# Fitting a nanobody to the helices of a MobA relaxase

A helical surface that mixes greasy side chains with amides and acids poses a double problem: a binder must cover the hydrocarbon while giving the polar groups hydrogen-bond partners in place of water. Here that surface belongs to a truncated MobA family endonuclease relaxase from Streptococcus, and the binder is a 125-residue nanobody.

Target sequence: MIELSNTNKQYQEIKDELVLEIAEIDMKLEETQEKIATLNKMVEVLINLKSEDHETRKLAKYDFAQMNMTESITLDRLNTDILKLQQELGNEINEYEEIARRQDSFVKIINTNKFTVLKFHENALLE

Starting nanobody: EVQLQASGGGFVQPGGSLRLSCAASGYLLKYFNVGWFRQAPGKEREFVSAIFSTSSGSTYYADSVKGRFTISRDNSKNTVYLQMNSLRAEDTATYYCAPVFYDANGGPYAESGYWGQGTQVTVSS

Predicted starting complex, target first:
Amino acid sequence: MIELSNTNKQYQEIKDELVLEIAEIDMKLEETQEKIATLNKMVEVLINLKSEDHETRKLAKYDFAQMNMTESITLDRLNTDILKLQQELGNEINEYEEIARRQDSFVKIINTNKFTVLKFHENALLE
Amino acid sequence: EVQLQASGGGFVQPGGSLRLSCAASGYLLKYFNVGWFRQAPGKEREFVSAIFSTSSGSTYYADSVKGRFTISRDNSKNTVYLQMNSLRAEDTATYYCAPVFYDANGGPYAESGYWGQGTQVTVSS
């Protein structure tokens, strides 16, 4: 009885740690993805400001103002920032995969399929 | 680094059609501006088409393919497509997809090292 109770307590502690690690990396992933999305929109605006299509240029001018963009925001600066964020995203995905592997290796009773890298991306696919 | 895998190439007659697919594992394409590039033997890689990751989803095409090729995105399948119609012999090349960037003049390019495996498209009678 005491030994079974101690085993359940250790199991719950491991489960709680994994929940916290996944929540933390989930927040990092979401933040990184949102930053990339914002920078991609800025690139689109800068390209569309030079479009041959008048309506496209008009919308780009509106978006430029709505996003509070300034002349200091250039394609070269955006490329640098996007590349850094893409590297950060790759690192965060690798971290998530490592957490999933640790879960899979330690607990046969817990269904570890719910911690796969592709699963945390499904929410973003649904938009 | 991010590498995108192109597939769906093949052997077609002039005037034929093919649809290429661009996929990635481990991340979501909806966060990337994605471009198609191609390289024929003995030539430099050239830009073909791009689609932005934004809600407006702006598309861009090289002059040589406008009206014949259509780029599209299906976020539910995490895939970008290139529909190639009215194919010509000069479209023969290895096709690649990659994250696309834009230089100071608005010219599209992909960084070295982001290229995944390409898919061969051969247009011949």
């Amino acid at each position: 009885m005491i030994e079974l109770s101690n085993t359940n307590k250790q199991y719950q502690e491991i489960k709680d740690e994994l929940v916290l690690e996944i929540a933390e990396i989930d927040m990092k992933l979401e933040e990184t993805q949102e930053k990339i999305a914002t920078l991609n929109k800025m690139v689109e605006v800068l390209i569309n400001l030079k479009s041959e299509d008048h309506e496209t240029r008009k919308l780009a001018k509106y978006d430029f103002a709505q996003m509070n963009m300034t002349e200091s925001i250039t394609l070269d600066r955006l490329n640098t920032d996007i590349l850094k964020l893409q590297q950060e995203l790759g690192n965060e995905i690798n971290e998530y995969e490592e957490i999933a592997r640790r879960q899979d290796s330690f607990v046969k009773i817990i269904n570890t399929n719910k911690f796969t890298v592709l699963k945390f991306h499904e929410n973003a696919l649904l938009e | 680094e991010v590498q995108l895998q192109a597939s769906g190439g093949g052997f077609v007659q002039p005037g034929g059609s093919l649809r290429l697919s661009c996929a990635a594992s481990g991340y979501l394409l909806k966060y990337f501006n994605v471009g198609w590039f191609r390289q024929a033997p003995g030539k430099e890689r050239e830009f073909v088409s791009a689609i932005f990751s934004t809600s407006s989803g702006s598309t861009y095409y090289a002059d040589s393919v406008k009206g014949r090729f259509t780029i599209s995105r299906d976020n539910s399948k995490n895939t970008v497509y290139l529909q190639m119609n009215s194919l010509r012999a000069e479209d023969t090349a290895t096709y690649y997809c990659a994250p696309v960037f834009y230089d100071a003049n608005g010219g599209p390019y992909a960084e070295s090292g982001y290229w995944g495996q390409g898919t061969q498209v051969t247009v011949s009678s």

All structures and binding outcomes here come from computation, not measurement. Numbering is sequential along each chain and follows no antibody scheme. Each variant is compared with the parent sequence, the best design so far, and its swaps carry forward only if it improves on that parent.

## 1. L28F and Y102N

Binder Leu28 in CDR1 has no steady contact. Tyr102 in CDR3 lies against target Val43, Ile47 and Leu75, and its backbone hydrogen-bonds to Asn79. Once both swaps are made, the binder is predicted to bind far more loosely. No reliable pose emerges. Losing the ring is the likelier cause, though neither swap is isolated.

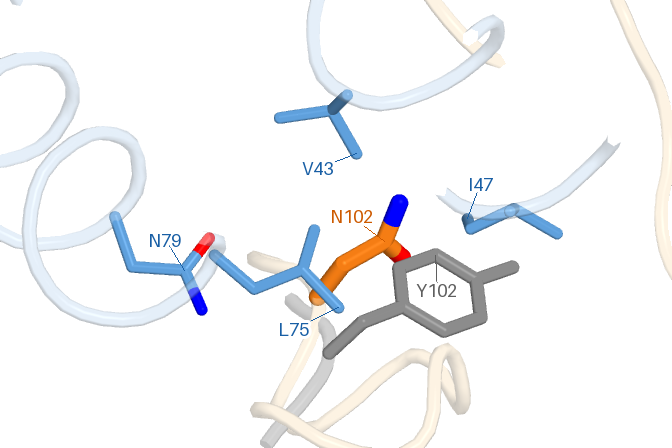
Y102N beside target Val43, Ile47, Leu75 and Asn79, with the old side chain gray, the new one orange and target residues blue. In every panel, a dashed line is a polar contact in that particular model; the description keeps to bonds found in a majority of the models.

## 2. F101V and G106L

In CDR3, Phe101 covers target Asn79, Ile82 and Leu83, while Gly106 grazes target Ile47 and Leu75. With these swaps present, the predicted hold loosens sharply. The binder cannot be placed confidently, perhaps because valine reaches less far or the loop needs glycine's flexibility.

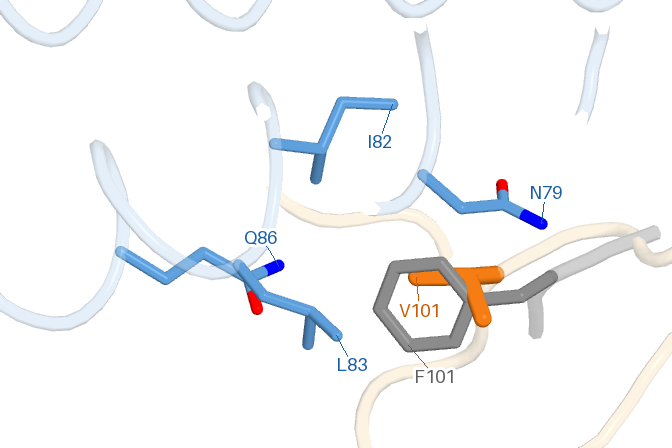
F101V beside target Asn79, Ile82, Leu83 and Gln86.

## 3. G26F

Gly26 in CDR1 only brushes target Ile93. The binder is changed by G26F, with no net effect on computed binding. The ring meets target Ile93, Tyr96 and Glu97, but CDR2 loses contacts with Asn40, Val43 and Glu44, which may cancel the gain.

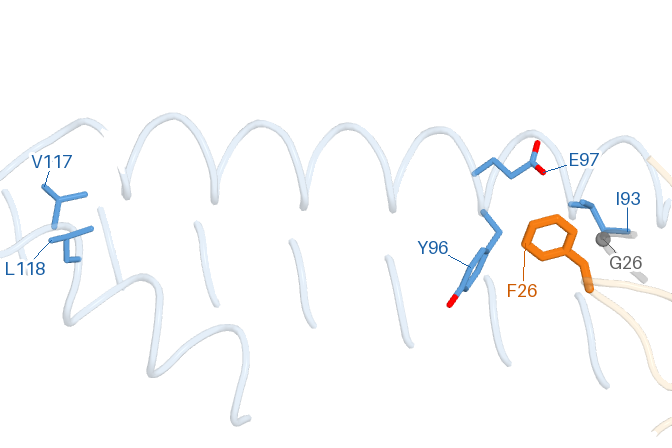
G26F beside target Ile93, Tyr96 and Glu97.

## 4. G57H and Y109N

Gly57 in CDR2 skims target Glu44, and Tyr109 in CDR3 hydrogen-bonds to target Asn79. For this binder, the pair greatly hinders predicted binding. No dependable pose results. Asparagine may be too short to replace tyrosine, though histidine could also contribute.

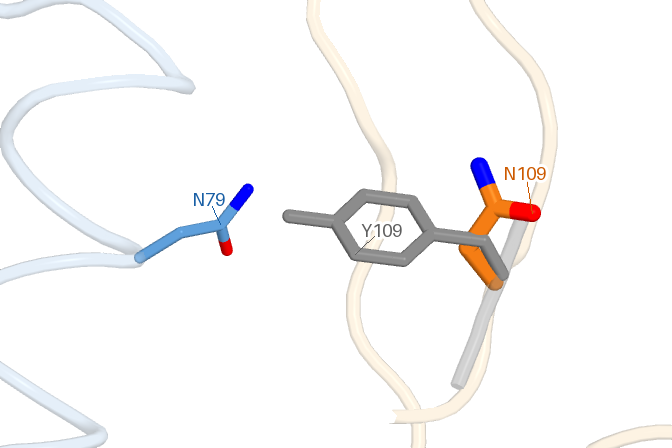
Y109N beside target Asn79.

## 5. F52I

Phe52 in CDR2 rests on target Val43 and Glu44. When it comes to F52I, modelled binding stays about where it was. Isoleucine keeps only the Glu44 contact, while the backbone of binder Ala104 gains a hydrogen bond to target Asp76. The ring seems replaceable.

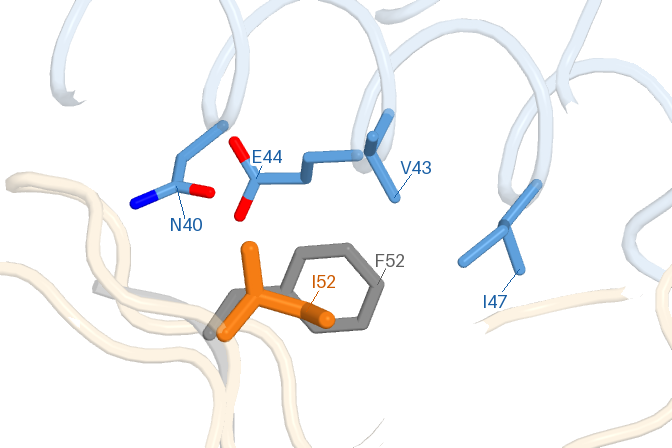
F52I beside target Asn40, Val43, Glu44 and Ile47.

## 6. P99A

Pro99 in CDR3 lightly touches target Gln86. With P99A, the binder is expected to bind about as tightly. Alanine makes the same glancing contact, suggesting that proline's rigidity is not essential.

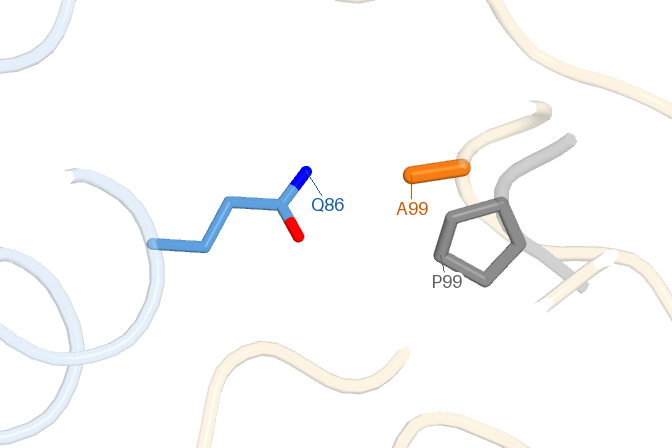
P99A beside target Gln86.

## 7. L28I and K30R

Neither Leu28 nor Lys30 in CDR1 steadily engages the target. Once both are swapped, the binder is predicted to bind much as before. The new side chains also find no lasting partner, which probably explains the tolerance.

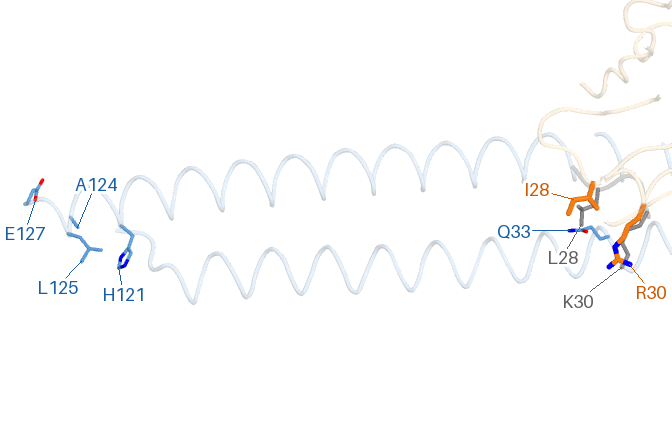
L28I and K30R with target Gln33, His121, Ala124, Leu125 and Glu127.

## 8. F101T and N105D

Binder Phe101 sits against target Asn79, Ile82 and Leu83, while Asn105, also in CDR3, has no steady partner. With both swaps present, the modelled hold loosens greatly. There is no trustworthy pose to show whether the β-branched threonine or the added charge is responsible.

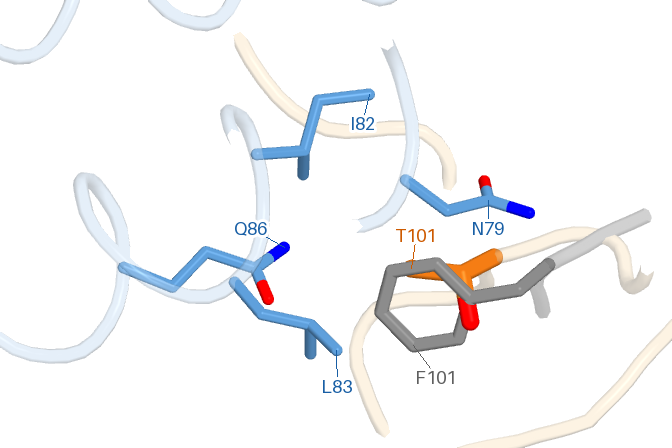
F101T beside target Asn79, Ile82, Leu83 and Gln86.

## 9. L28H and D103F

Binder Leu28 lacks a stable contact, and Asp103 in CDR3 just reaches target Leu75 and Asp76. The binder takes both swaps, and a large predicted impairment follows. No convincing pose remains. Since position 28 accepts isoleucine, the bulky ring at 103 is a plausible but unproven cause.

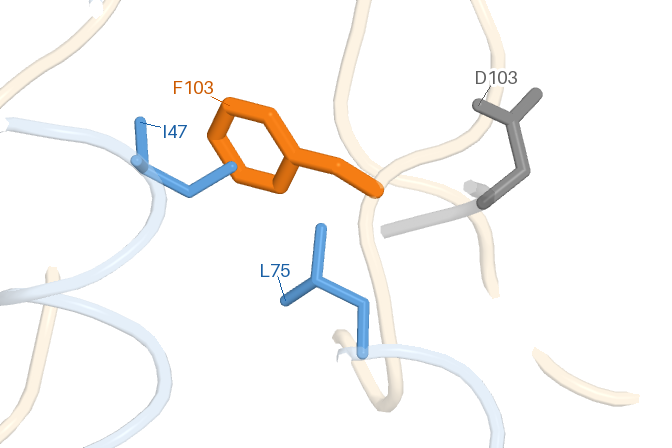
D103F, laid onto the parent's pose, beside target Ile47 and Leu75.

## 10. K30R and G106D

Binder Lys30 has no steady contact, and Gly106 grazes target Ile47 and Leu75. For this binder, the pair is predicted to be binding-neutral. Neither new residue holds the target, and binder Asp103 comes near the like-charged target Asp76. Glycine is evidently not required at 106.

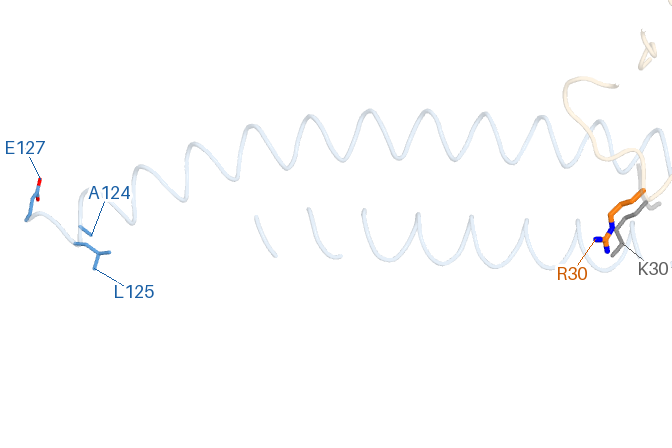
K30R with target Ala124, Leu125 and Glu127.

## 11. Y31K and G106I

Tyr31 in CDR1 leans on and hydrogen-bonds to target Gln33, and its backbone bonds to Asn40. Binder Gly106 skims target Ile47 and Leu75. When it comes to this pair, predicted binding gets much worse. The pose becomes uncertain, possibly through loss of the ring or crowding at 106.

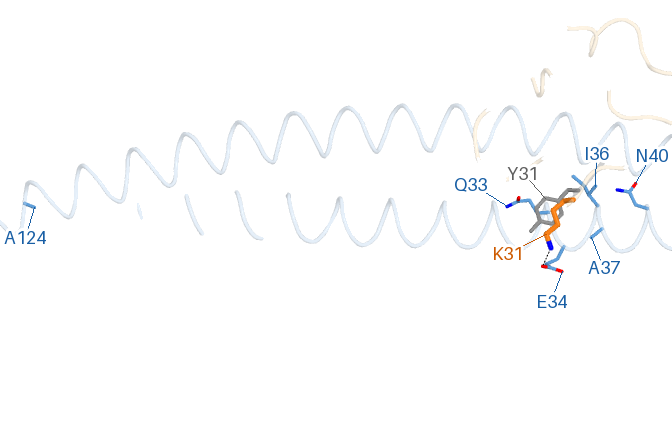
Y31K beside target Gln33, Glu34, Ile36, Ala37 and Asn40.

## 12. G57R and Y109K

Binder Gly57 brushes target Glu44, while Tyr109 hydrogen-bonds to target Asn79. With these swaps, the binder is expected to bind far less tightly. No reliable pose is found. Lysine may be a poor stand-in for the rigid tyrosine, but positions 57 and 109 have again changed together.

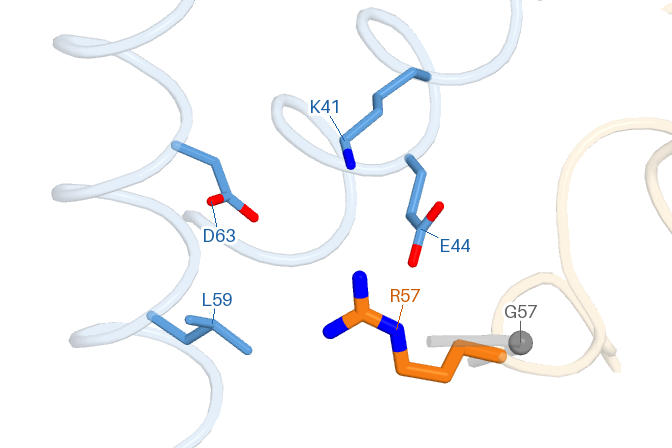
G57R with target Lys41, Glu44, Leu59 and Asp63.

## 13. L28Q and Y102F

Binder Leu28 has no steady partner, and Tyr102 covers target Val43, Ile47 and Leu75. Once both swaps are made, the binder is predicted to bind more tightly, and this variant becomes the parent sequence.

Phe102 keeps those contacts and the backbone bond to target Asn79. The Gln28 backbone bonds to target Gln33, binder Tyr31 bonds to target Glu30, and binder Val2 and Tyr27 reach target Leu89, although binder Ser53 releases target Asn40. Removing a hydroxyl from a greasy patch may lower the cost of shedding water, but either swap could supply the gain.

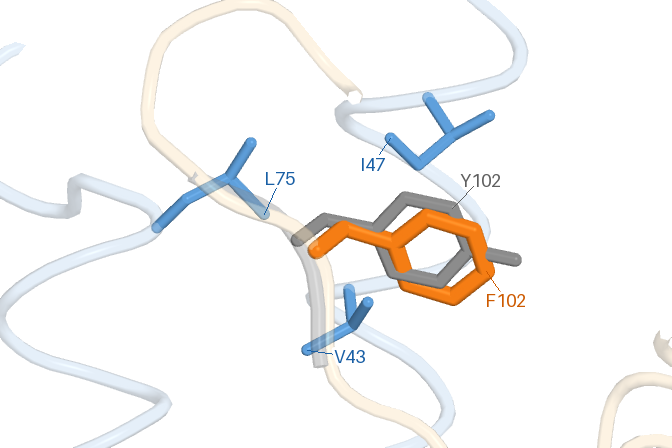
Y102F beside target Val43, Ile47 and Leu75.

## 14. Q28L and F101N

Binder Gln28 bonds through its backbone to target Gln33, and Phe101 covers target Asn79, Ile82 and Leu83. Both are changed, and no net effect on computed binding follows. Leu28 keeps the backbone bond, while Asn101 touches only Asn79. In this parent, the ring at 101 appears dispensable.

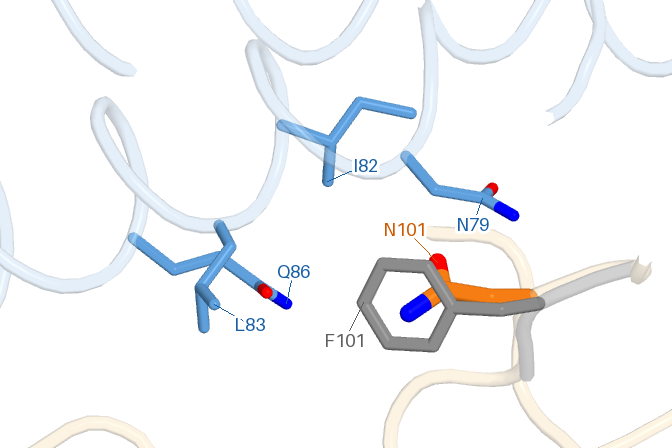
F101N beside target Asn79, Ile82, Leu83 and Gln86.

## 15. F101L

Binder Phe101 spans the target's polar Asn79 and nonpolar Ile82 and Leu83. For this binder, F101L helps predicted binding, and it joins the parent sequence. Leucine keeps Ile82 and Leu83 but leaves Asn79, and binder Asn33 gains a hydrogen bond to the target's Asn40 backbone. Leucine may fit the aliphatic pair without crowding the amide. It also branches farther from the backbone than valine or threonine, though those were tried only with other swaps.

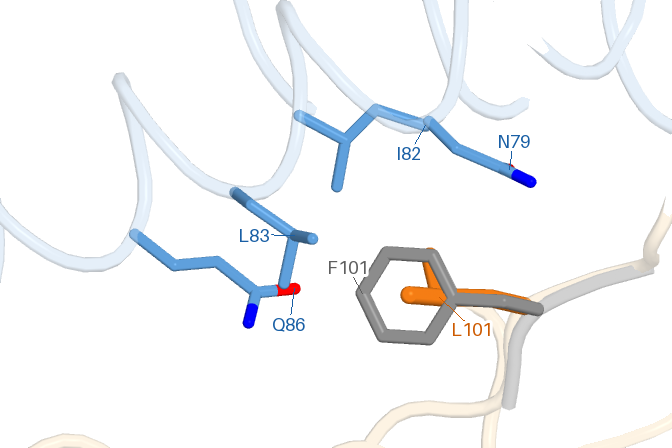
F101L beside target Asn79, Ile82, Leu83 and Gln86.

## 16. P99T and Y114V

Pro99 and Tyr114, at opposite ends of CDR3, both now rest on target Gln86. When it comes to this pair, modelled binding gets much worse. Thr99 hydrogen-bonds to Gln86, but Val114 loses contact, binder Phe102 leaves target Leu75, and binder Asn33 loses its bond to target Asn40. Since alanine was tolerated at 99, losing Tyr114 seems the likelier cause.

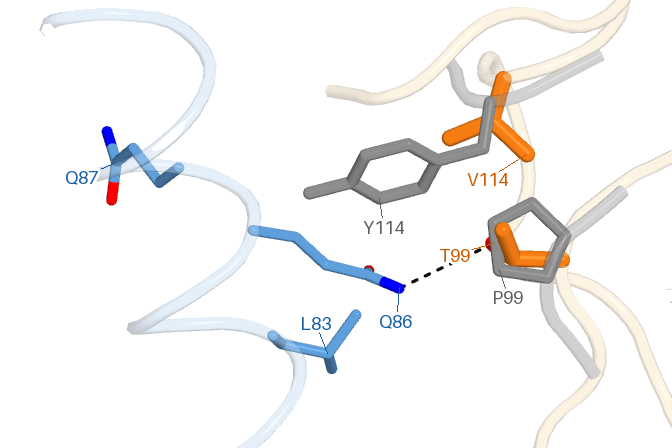
P99T and Y114V beside target Leu83, Gln86 and Gln87.

## 17. S56N and G57S

In CDR2, Ser56 hydrogen-bonds to target Glu44, which Gly57 grazes. With these swaps, the binder is expected to bind more tightly, and both enter the parent sequence. Neither new residue steadily touches the target, and binder Ser58 stops packing against Glu44, so the contacts do not explain the gain.

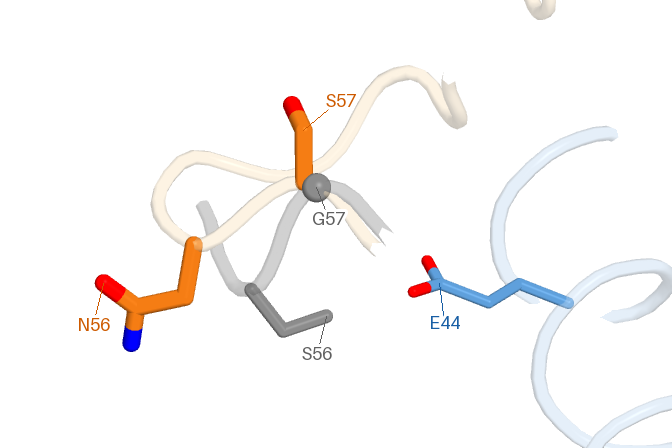
S56N and G57S beside target Glu44.

## 18. Y109N

Binder Tyr109 still hydrogen-bonds to target Asn79. Once Y109N is made alone, the binder is predicted to bind far more loosely. Asn109 finds no steady partner, and binder Val2, Asn33 and Tyr114 lose contacts, although Glu111 gains a bond to target Gln86. Tyrosine's reach probably steadies the wider interface, which would also fit variants 4 and 12.

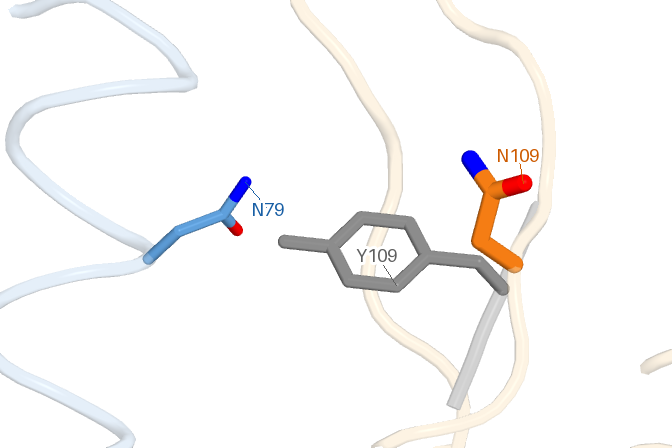
Y109N beside target Asn79.

## What this target wants from a binder

The best design carries L28Q, S56N, G57S, F101L and Y102F. It is predicted to bind far better than the start, with a confidently modelled interface.

Final nanobody: EVQLQASGGGFVQPGGSLRLSCAASGYQLKYFNVGWFRQAPGKEREFVSAIFSTSNSSTYYADSVKGRFTISRDNSKNTVYLQMNSLRAEDTATYYCAPVLFDANGGPYAESGYWGQGTQVTVSS

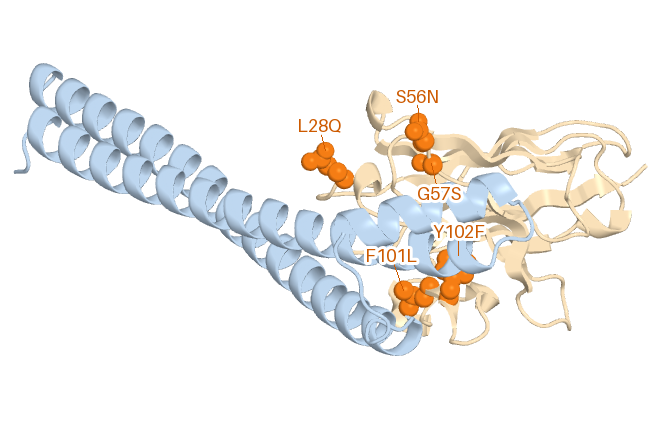
The final complex, with the target pale blue, the binder pale orange and side chains that differ from the start as orange spheres.

The predictions favor nonpolar CDR3 side chains on the target's greasy patches: leucine at 101 against Ile82 and Leu83, and phenylalanine at 102 against Val43, Ile47 and Leu75. They also favor tyrosine at 109 to reach target Asn79, and probably at 114 to cover target Leu83 and Gln86.

Around this core, the binder's aromatic Tyr27, Tyr31 and Phe32 cover target Gln33, Ile36, Ala37 and Leu89, while the hydroxyl-bearing Thr54 and Ser58 hydrogen-bond to target Glu44. Binder Asn56 and Ser57 are favored as a pair, for unclear reasons.

The clearest change to avoid is shortening Tyr109 to asparagine. Paired swaps also caution against asparagine at 102, lysine at 31, phenylalanine at 103, β-branched residues at 101 and bulky aliphatics at 106. Extra contact alone, as with Phe26, need not improve predicted binding.